# Fitting a minibinder to a bacterial mRNA interferase

How can one small protein complement a surface that mixes exposed backbone, hydrophobic patches and an aspartate flanked by lysines? This site on a bacterial mRNA interferase poses that problem to a 63-residue minibinder made of a sheet and a helix. All structures and binding effects described here are computed, with none measured.

Target sequence: MAEIEIWRGDIVLVDLSGALGGEKKNDASIGARPCVVVQNDGGNRASPLTIVAPLNDAKQYKGYPTQVQVTPQDGVQKDCIVDCGHLRNIDRDARIQKWLGRLSAAAMTRVNEALKASLGL

Starting binder: ETEYFLYFIKDGNEYQADVFFKGGEVTEADIILIKDGKVRPLSKSEIDQDFINISKSLVEKIQ

Predicted structure:
Amino acid sequence: MAEIEIWRGDIVLVDLSGALGGEKKNDASIGARPCVVVQNDGGNRASPLTIVAPLNDAKQYKGYPTQVQVTPQDGVQKDCIVDCGHLRNIDRDARIQKWLGRLSAAAMTRVNEALKASLGL
Amino acid sequence: ETEYFLYFIKDGNEYQADVFFKGGEVTEADIILIKDGKVRPLSKSEIDQDFINISKSLVEKIQ
Repeated sequence: MAEIEIWRGDIVLVDLSGALGGEKKNDASIGARPCVVVQNDGGNRASPLTIVAPLNDAKQYKGYPTQVQVTPQDGVQKDCIVDCGHLRNIDRDARIQKWLGRLSAAAMTRVNEALKASLGL
Repeated sequence: ETEYFLYFIKDGNEYQADVFFKGGEVTEADIILIKDGKVRPLSKSEIDQDFINISKSLVEKIQ
């Protein structure tokens, strides 16, 4: 069982580096970034995998319908972008390092629309 | 500019950094402290040269 129980809308620190397993045993890693869990909770309970949308700095906003602008009022630590255009399917136990918070319900509503845009729905 | 995401331990504390890098230099850095199940952004004054040097060193490892 994973040490960190994840729910849709959680903000988690995810190691998105190309290196897996024991290559990251030192006190530092490259590619560890905040992400929003977007997989449904049935899947989050039943699968070793989950789906996340990474967070980028607000400077990365390009006006795409797949990008959601969020601010600290939404539960993030600075103005940033939820990038629903670059979703990742990840192994929970191998890649999720920390729980960082939870995105507001209002922001998740906007994420839902960005996910529909990203997936052609 | 290229955005890099880093994790490191400094003086026993865990940090996550979102840095921009251009021309061999860190041009912007936003760093959060992760401690006791809580997260807190560092102020600009808290992000001193030691943080910048660690960030630069980590980015250079992937280049």

Each variant is made from the current lead, the best design so far, and compared with it. Mutations always refer to the binder.

## Around the target's Lys59

If F20L goes into the binder, is the complex more or less stable? Much less stable, by prediction. The binder's Phe20, on strand 2, rests against the target's Asp57 and Lys59, and with leucine no reliable binding arrangement emerges. A flat ring may cover these side chains better than a branched group.

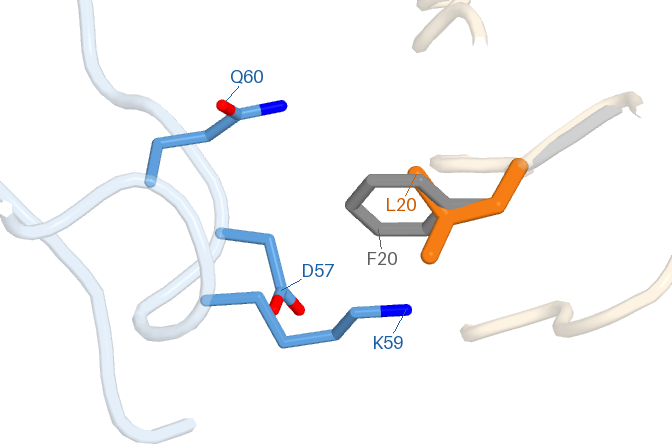
F20L is overlaid on the earlier pose near target Asp57, Lys59 and Gln60, with the old side chain gray, the new one orange and target residues blue. Dashes in these pictures mark polar contacts in a single prediction; the text counts only contacts that most of the models share.

Would E1K hurt the binder's grip? Yes, predicted binding weakens sharply. The binder's terminal Glu1 forms a salt bridge with the target's Lys59, whereas the variant cannot be placed with confidence. Reversing the charge probably turns attraction into repulsion.

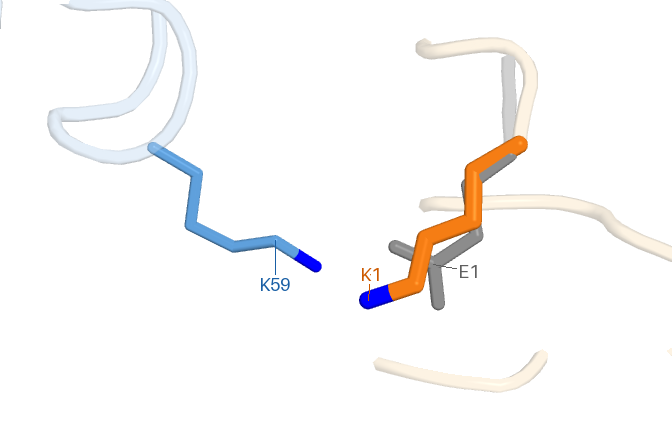
E1K is overlaid on the earlier pose beside target Lys59.

## Strand 1 and its neighbours

What's the verdict on F5H+Y7L+I9M+F20Y? Very unfavourable, with much weaker predicted binding. In the lead, Phe5, Tyr7 and Ile9 make backbone hydrogen bonds to the target's Gly31, Ser29 and Asp27, while Phe20 covers target Asp57 and Lys59. The variant has no dependable fit, and no single mutation can be blamed.

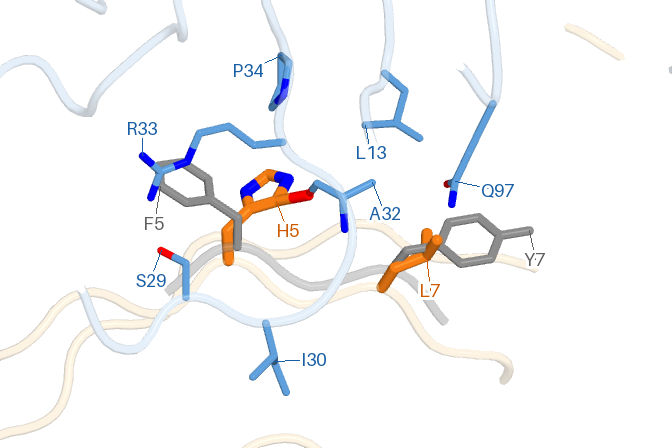
F5H and Y7L appear with target Leu13, Ser29, Arg33 and Pro34.

Does F5Y+P41D make the complex more or less stable? Far less stable in the model, with the binder's placement uncertain. The lead's Phe5 lies against target Arg33, and its Pro41, on strand 4, grazes target Gln77. The added hydroxyl may be hard to accommodate, or replacing proline may disturb the strand.

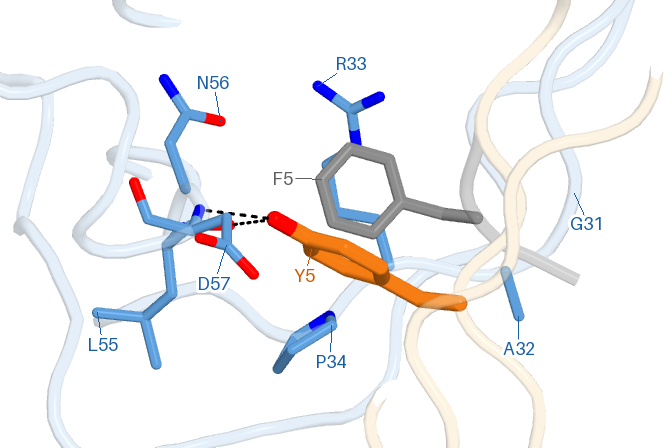
F5Y is shown among target Arg33, Pro34, Leu55 and Asn56.

Would L6V loosen the binder's hold? No, it greatly improves predicted binding and becomes the current lead. The binder's Leu6 presses against target Ile30, which the shorter valine only brushes. Backbone pairing changes too: binder Phe5 bonds to target Ile30 instead of Gly31, and binder Tyr7 gives up its bond to target Ser29.

The binder's Glu3 and Tyr4 gain contact with the target's Asn56 and Ala28, while binder Ile9 leaves target Asp27. Valine is compact and favours strands, so it may let this edge settle more comfortably against the target loop.

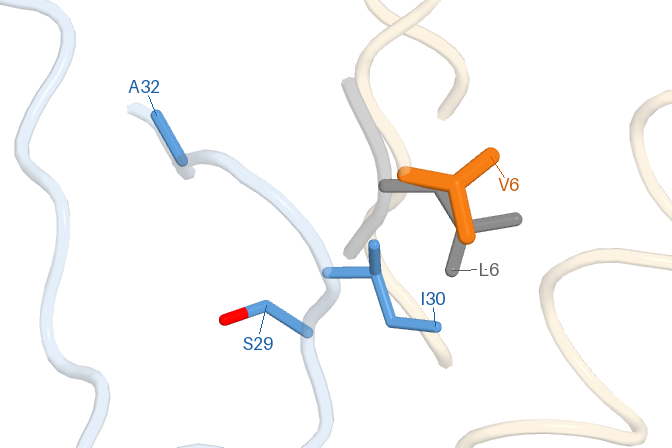
L6V appears beside target Ser29, Ile30 and Ala32.

## Across the face of the sheet

How does Q16V+E28D fare? Favourably: predicted binding improves, and both mutations carry forward. On strand 2, Val16 keeps glutamine's contact with target Leu13, offering it a nonpolar partner. On strand 3, Asp28 retains the salt bridge to target Lys59 without sitting close to the negative target Asp57, as glutamate does. Binder Glu3 also gains a hydrogen bond to target Asn56. Either mutation could supply the benefit.

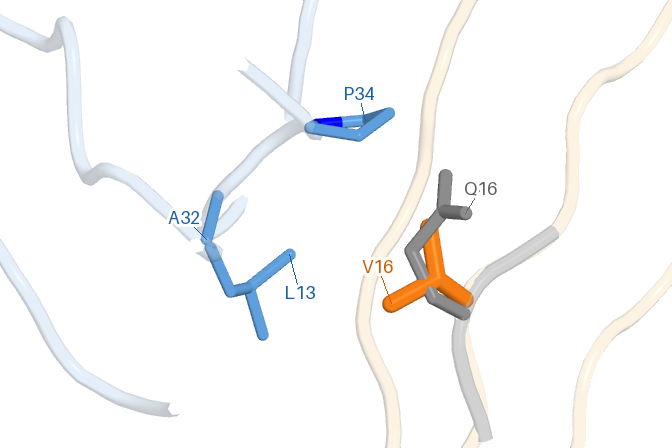
Q16V is shown with target Leu13, Ala32 and Pro34.

With I9P+I32Y, is the complex more or less stable? Much less stable, as modelled. Binder position 9 has no lasting contact either way, and position 32, on strand 3, still meets target Gln77. Yet the binder shifts, and its Glu3 trades hydrogen bonds to target Asn56 and Asp57 for a salt bridge with Arg33. Proline, lacking a backbone NH, may distort strand 1, though its effect is not isolated.

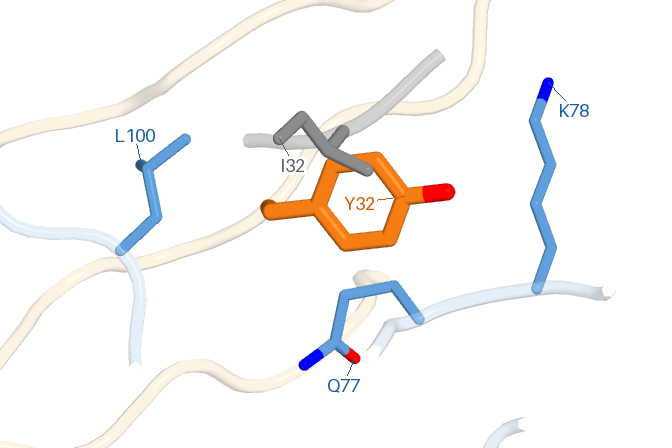
I32Y appears near target Gln77, Lys78 and Leu100.

Would E3L hurt the grip? Yes, predicted binding falls steeply, and no clear docking remains. The lead's Glu3, on strand 1, hydrogen-bonds to the target's Asn56, Gln60 and Asp57 backbone. Leucine's side chain cannot do this, which suggests these bonds outweigh the cost of placing a negative charge near Asp57.

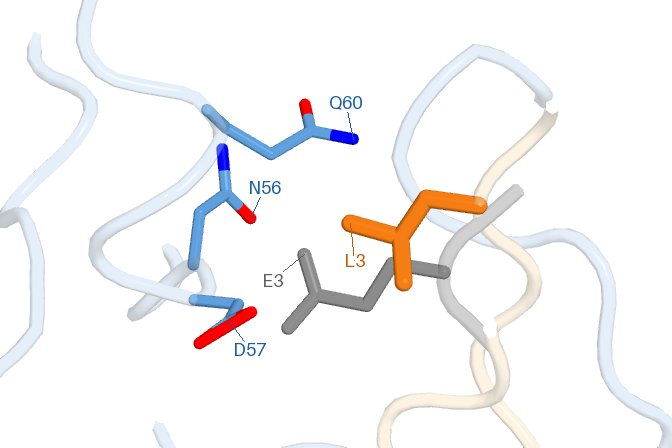
E3L is shown with target Asn56, Asp57 and Gln60.

## The target's Ile30 loop and Lys78

What's the verdict on Y4K+V6Y+Y7N+I32L? Strongly unfavourable for computed binding. Binder Lys4 only skims target Ala28, where tyrosine sits snugly, and Tyr6 puts bulk against target Ile30. Binder Asn7 bonds to the target's Ala32 backbone but loses tyrosine's contact with Leu13, while binder Leu32 still meets target Gln77. The binder's Glu3 also loses its bond to target Gln60. Disrupted packing along strand 1 is a plausible cause.

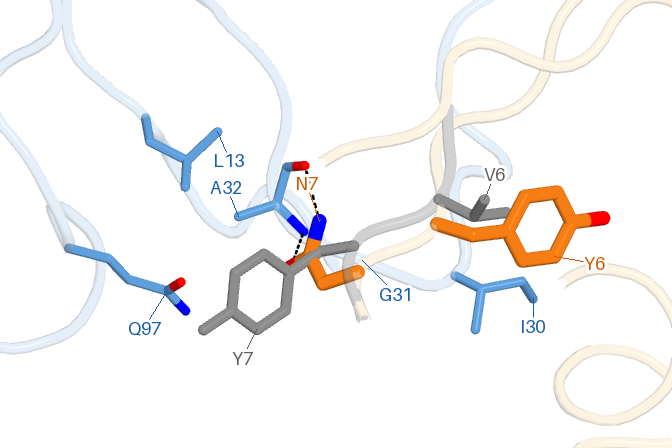
Y7N and V6Y appear with target Leu13, Ile30, Gly31 and Ala32.

If V6L+D30R+L58Y+I62T goes in, does the complex gain or lose stability? It is predicted to lose a great deal, with no trustworthy placement. The lead's Asp30, on strand 3, pairs with target Lys78, which arginine could repel. The other mutations alter side chains around target Ile30, restoring the earlier Leu6 and changing helix residues Leu58 and Ile62, so several causes are possible.

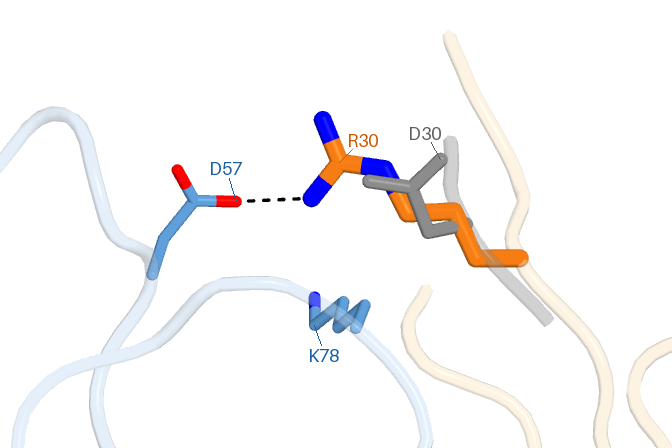
D30R is shown near target Asp57 and Lys78.

Would V6A+L58V weaken the hold? No, binding is expected to stay about level, and the current lead is kept. The binder's Val6 and Leu58 touch target Ile30 only lightly, and their smaller replacements make no lasting contact. Binder Phe5 also loses its backbone bonds to target Ala28 and Ile30. The contacts do not explain why this costs so little.

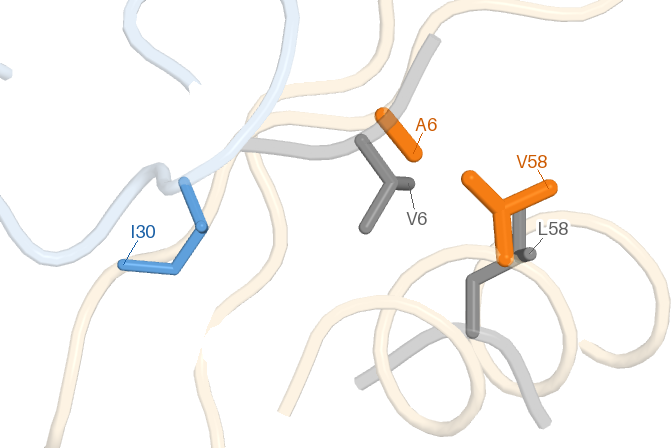
V6A and L58V appear with target Ile30.

## The target's Pro34 patch and its surroundings

How does E3L+F5N+D30E+L58I come out? Very unfavourably for predicted binding, with no credible docking. E3L is already damaging alone and could account for this. The variant also removes the binder's Phe5 ring from target Arg33, Pro34 and Asn56, lengthens the acid facing target Lys78, and alters a light helix contact with target Ile30.

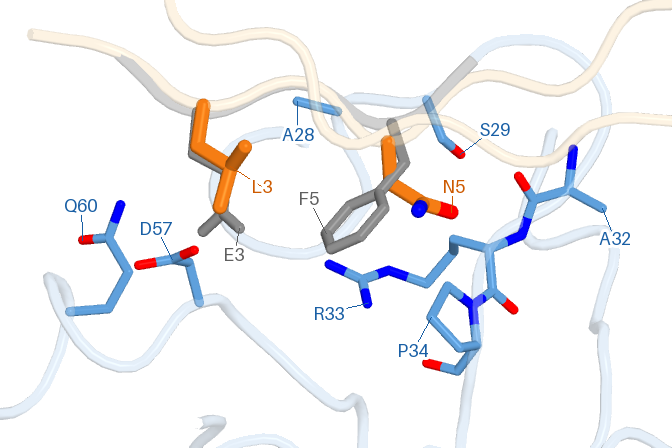
F5N and E3L are overlaid on the earlier pose near target Arg33, Pro34, Asp57 and Gln60.

Is the complex more or less stable with F5N+F20Q? Far less stable, the prediction says, and its geometry is unresolved. Amides replace the binder's rings over target Arg33 and Pro34 and over target Asp57 and Lys59. These smaller polar groups probably cannot supply the same broad packing, though their separate costs are unknown.

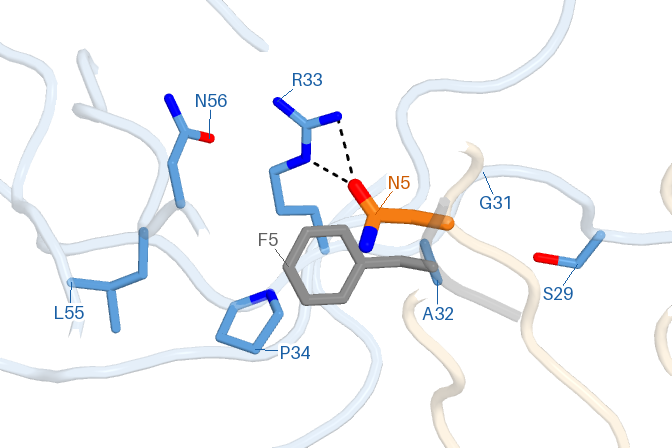
F5N is shown among target Arg33, Pro34 and Asn56.

Would I9K+V16Y+D30S+I32Y hurt the grip? No, modelled binding holds roughly steady, and the variant is not adopted. Binder Tyr16 keeps target Leu13 and also reaches Pro34 and Leu100. Binder Ser30 replaces the salt bridge to target Lys78 with a hydrogen bond and removes a negative charge near target Asp57.

Binder Lys9 makes no lasting contact, and Tyr32 still meets target Gln77. Gains and losses may cancel. Tolerance of Tyr32 here also points toward proline as the trouble in I9P+I32Y.

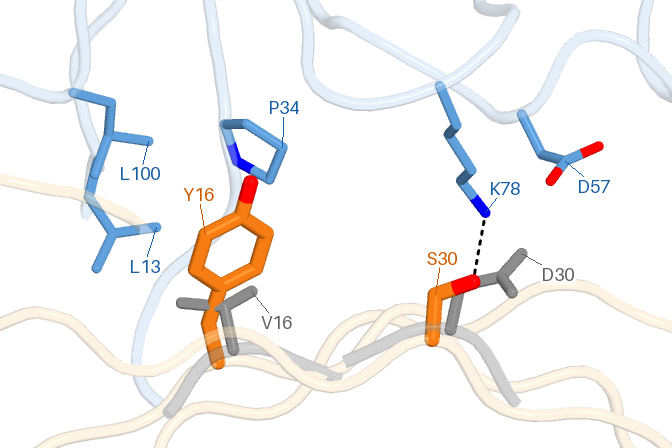
V16Y and D30S appear with target Leu13, Pro34, Asp57, Lys78 and Leu100.

What's the verdict on F5E+D30E? Unfavourable, with far weaker predicted binding and no settled position. Glutamate at binder position 5 puts a charge where the ring covers target Pro34, and nearby target Arg33 apparently does not compensate. The longer acid at binder position 30 may also sit poorly between target Lys78 and Asp57.

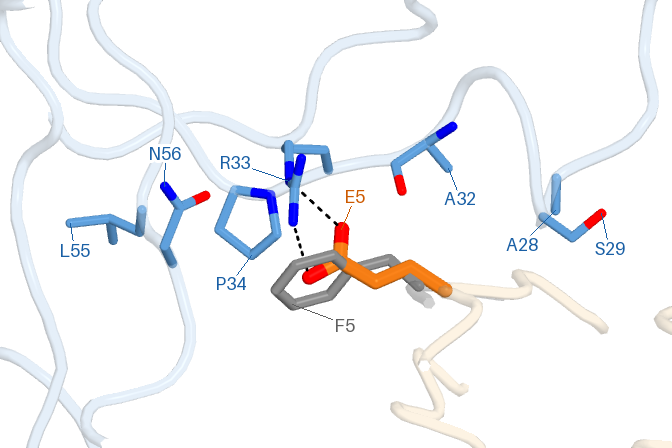
F5E is shown with target Arg33, Pro34, Leu55 and Asn56.

## Where helix and sheet meet the target

If N13D+D30S+V59I+I62W goes in, is the complex more or less stable? More stable, by prediction, and this becomes the current lead. On the helix, Ile62 contacts target Ser29 and Ile30, whereas Trp62 spans Lys24, Ala28 and Ile30. Binder Ile59 adds a faint touch on that same isoleucine.

Binder Ser30 stays against target Lys78, giving up the salt bridge but removing a charge near target Asp57. Binder position 13, on strand 2, has no lasting contact either way. The broad indole and reduced repulsion are plausible contributors, but neither is tested alone.

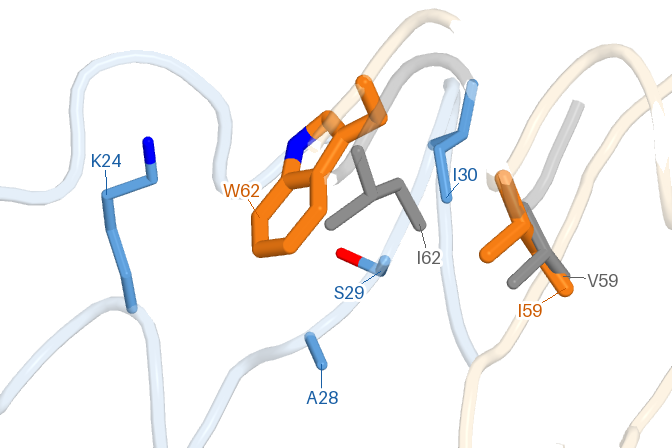
I62W and V59I appear with target Lys24, Ala28, Ser29 and Ile30.

Would E3A+Y7E+I34L+I59L loosen the hold? Yes, severely in the prediction, leaving the placement in doubt. Alanine cannot make the side-chain hydrogen bonds of binder Glu3, and Y7E puts a charge where a ring lies against target Leu13, Gly31 and Ala32. These seem likelier causes than the conservative swaps beside target Leu100 and Ile30.

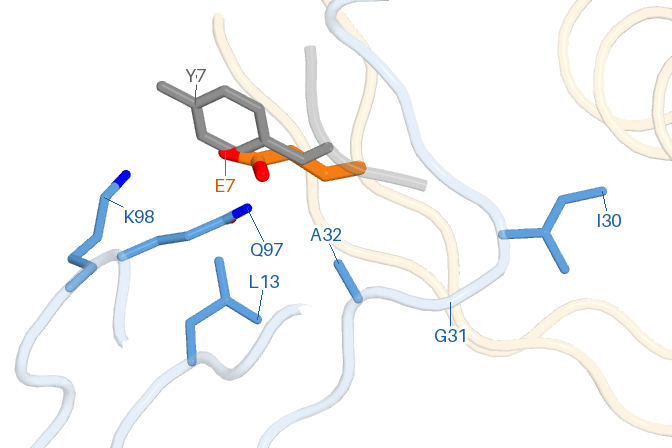
Y7E is shown near target Leu13, Ile30, Gly31 and Ala32.

What's the verdict on F5S+F20R+D28S+W62R? Very unfavourable, with much weaker computed binding and no convincing fit. The binder loses aromatic side chains at positions 5, 20 and 62, plus the Asp28 charge that pairs with target Lys59. The new arginines might also repel target Lys59 and Lys24, but these effects cannot be separated.

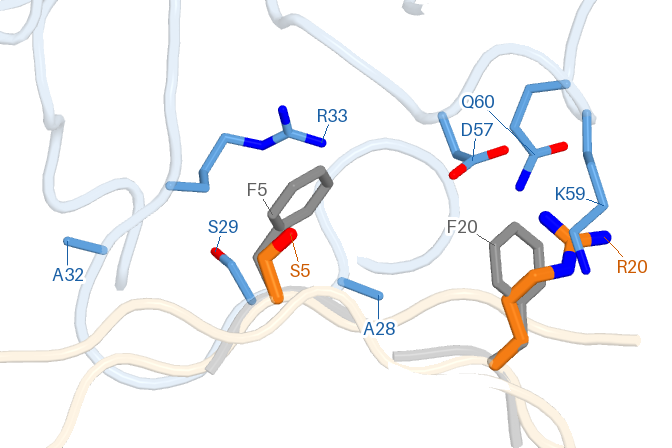
F5S and F20R are overlaid on the earlier pose near target Arg33, Asp57 and Lys59.

## What this surface asks of a binder

The best design overall carries L6V+N13D+Q16V+E28D+D30S+V59I+I62W. It is predicted to bind far better than the start, with a confidently modelled interface.

Final binder: ETEYFVYFIKDGDEYVADVFFKGGEVTDASIILIKDGKVRPLSKSEIDQDFINISKSLIEKWQ

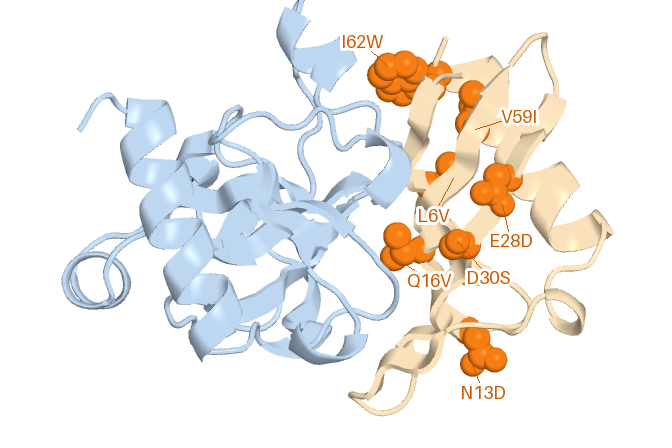
The final complex shows the target in pale blue and the binder in pale orange, with side chains that differ from the start as orange spheres.

The predictions favour a binder strand that pairs with the backbone of the target's Ala28 to Ile30 loop, with a compact valine at binder position 6 between aromatic Phe5 and Tyr7. Those rings cover the target around Pro34 and Leu13, although the evidence for them comes only from combined mutations. Single mutations give firmer support to the binder's Glu1 for its salt bridge, Glu3 for its hydrogen bonds and Phe20 for its flat packing surface.

Charge appears to need careful placement. The favoured binder sets Glu1 and Asp28 against target Lys59, Asp18 against target Lys78 and Glu14 against target Lys98, while a neutral serine serves at binder position 30, near target Asp57. Nonpolar Val16 and a broad Trp62 belong to improved binders, without individual proof.

The predictions argue against a positive charge at binder position 1 and leucine at positions 3, 6 or 20. More tentatively, they also disfavour proline at position 9, long charged side chains at position 30, and small polar or charged replacements for the rings at positions 5, 7 and 20.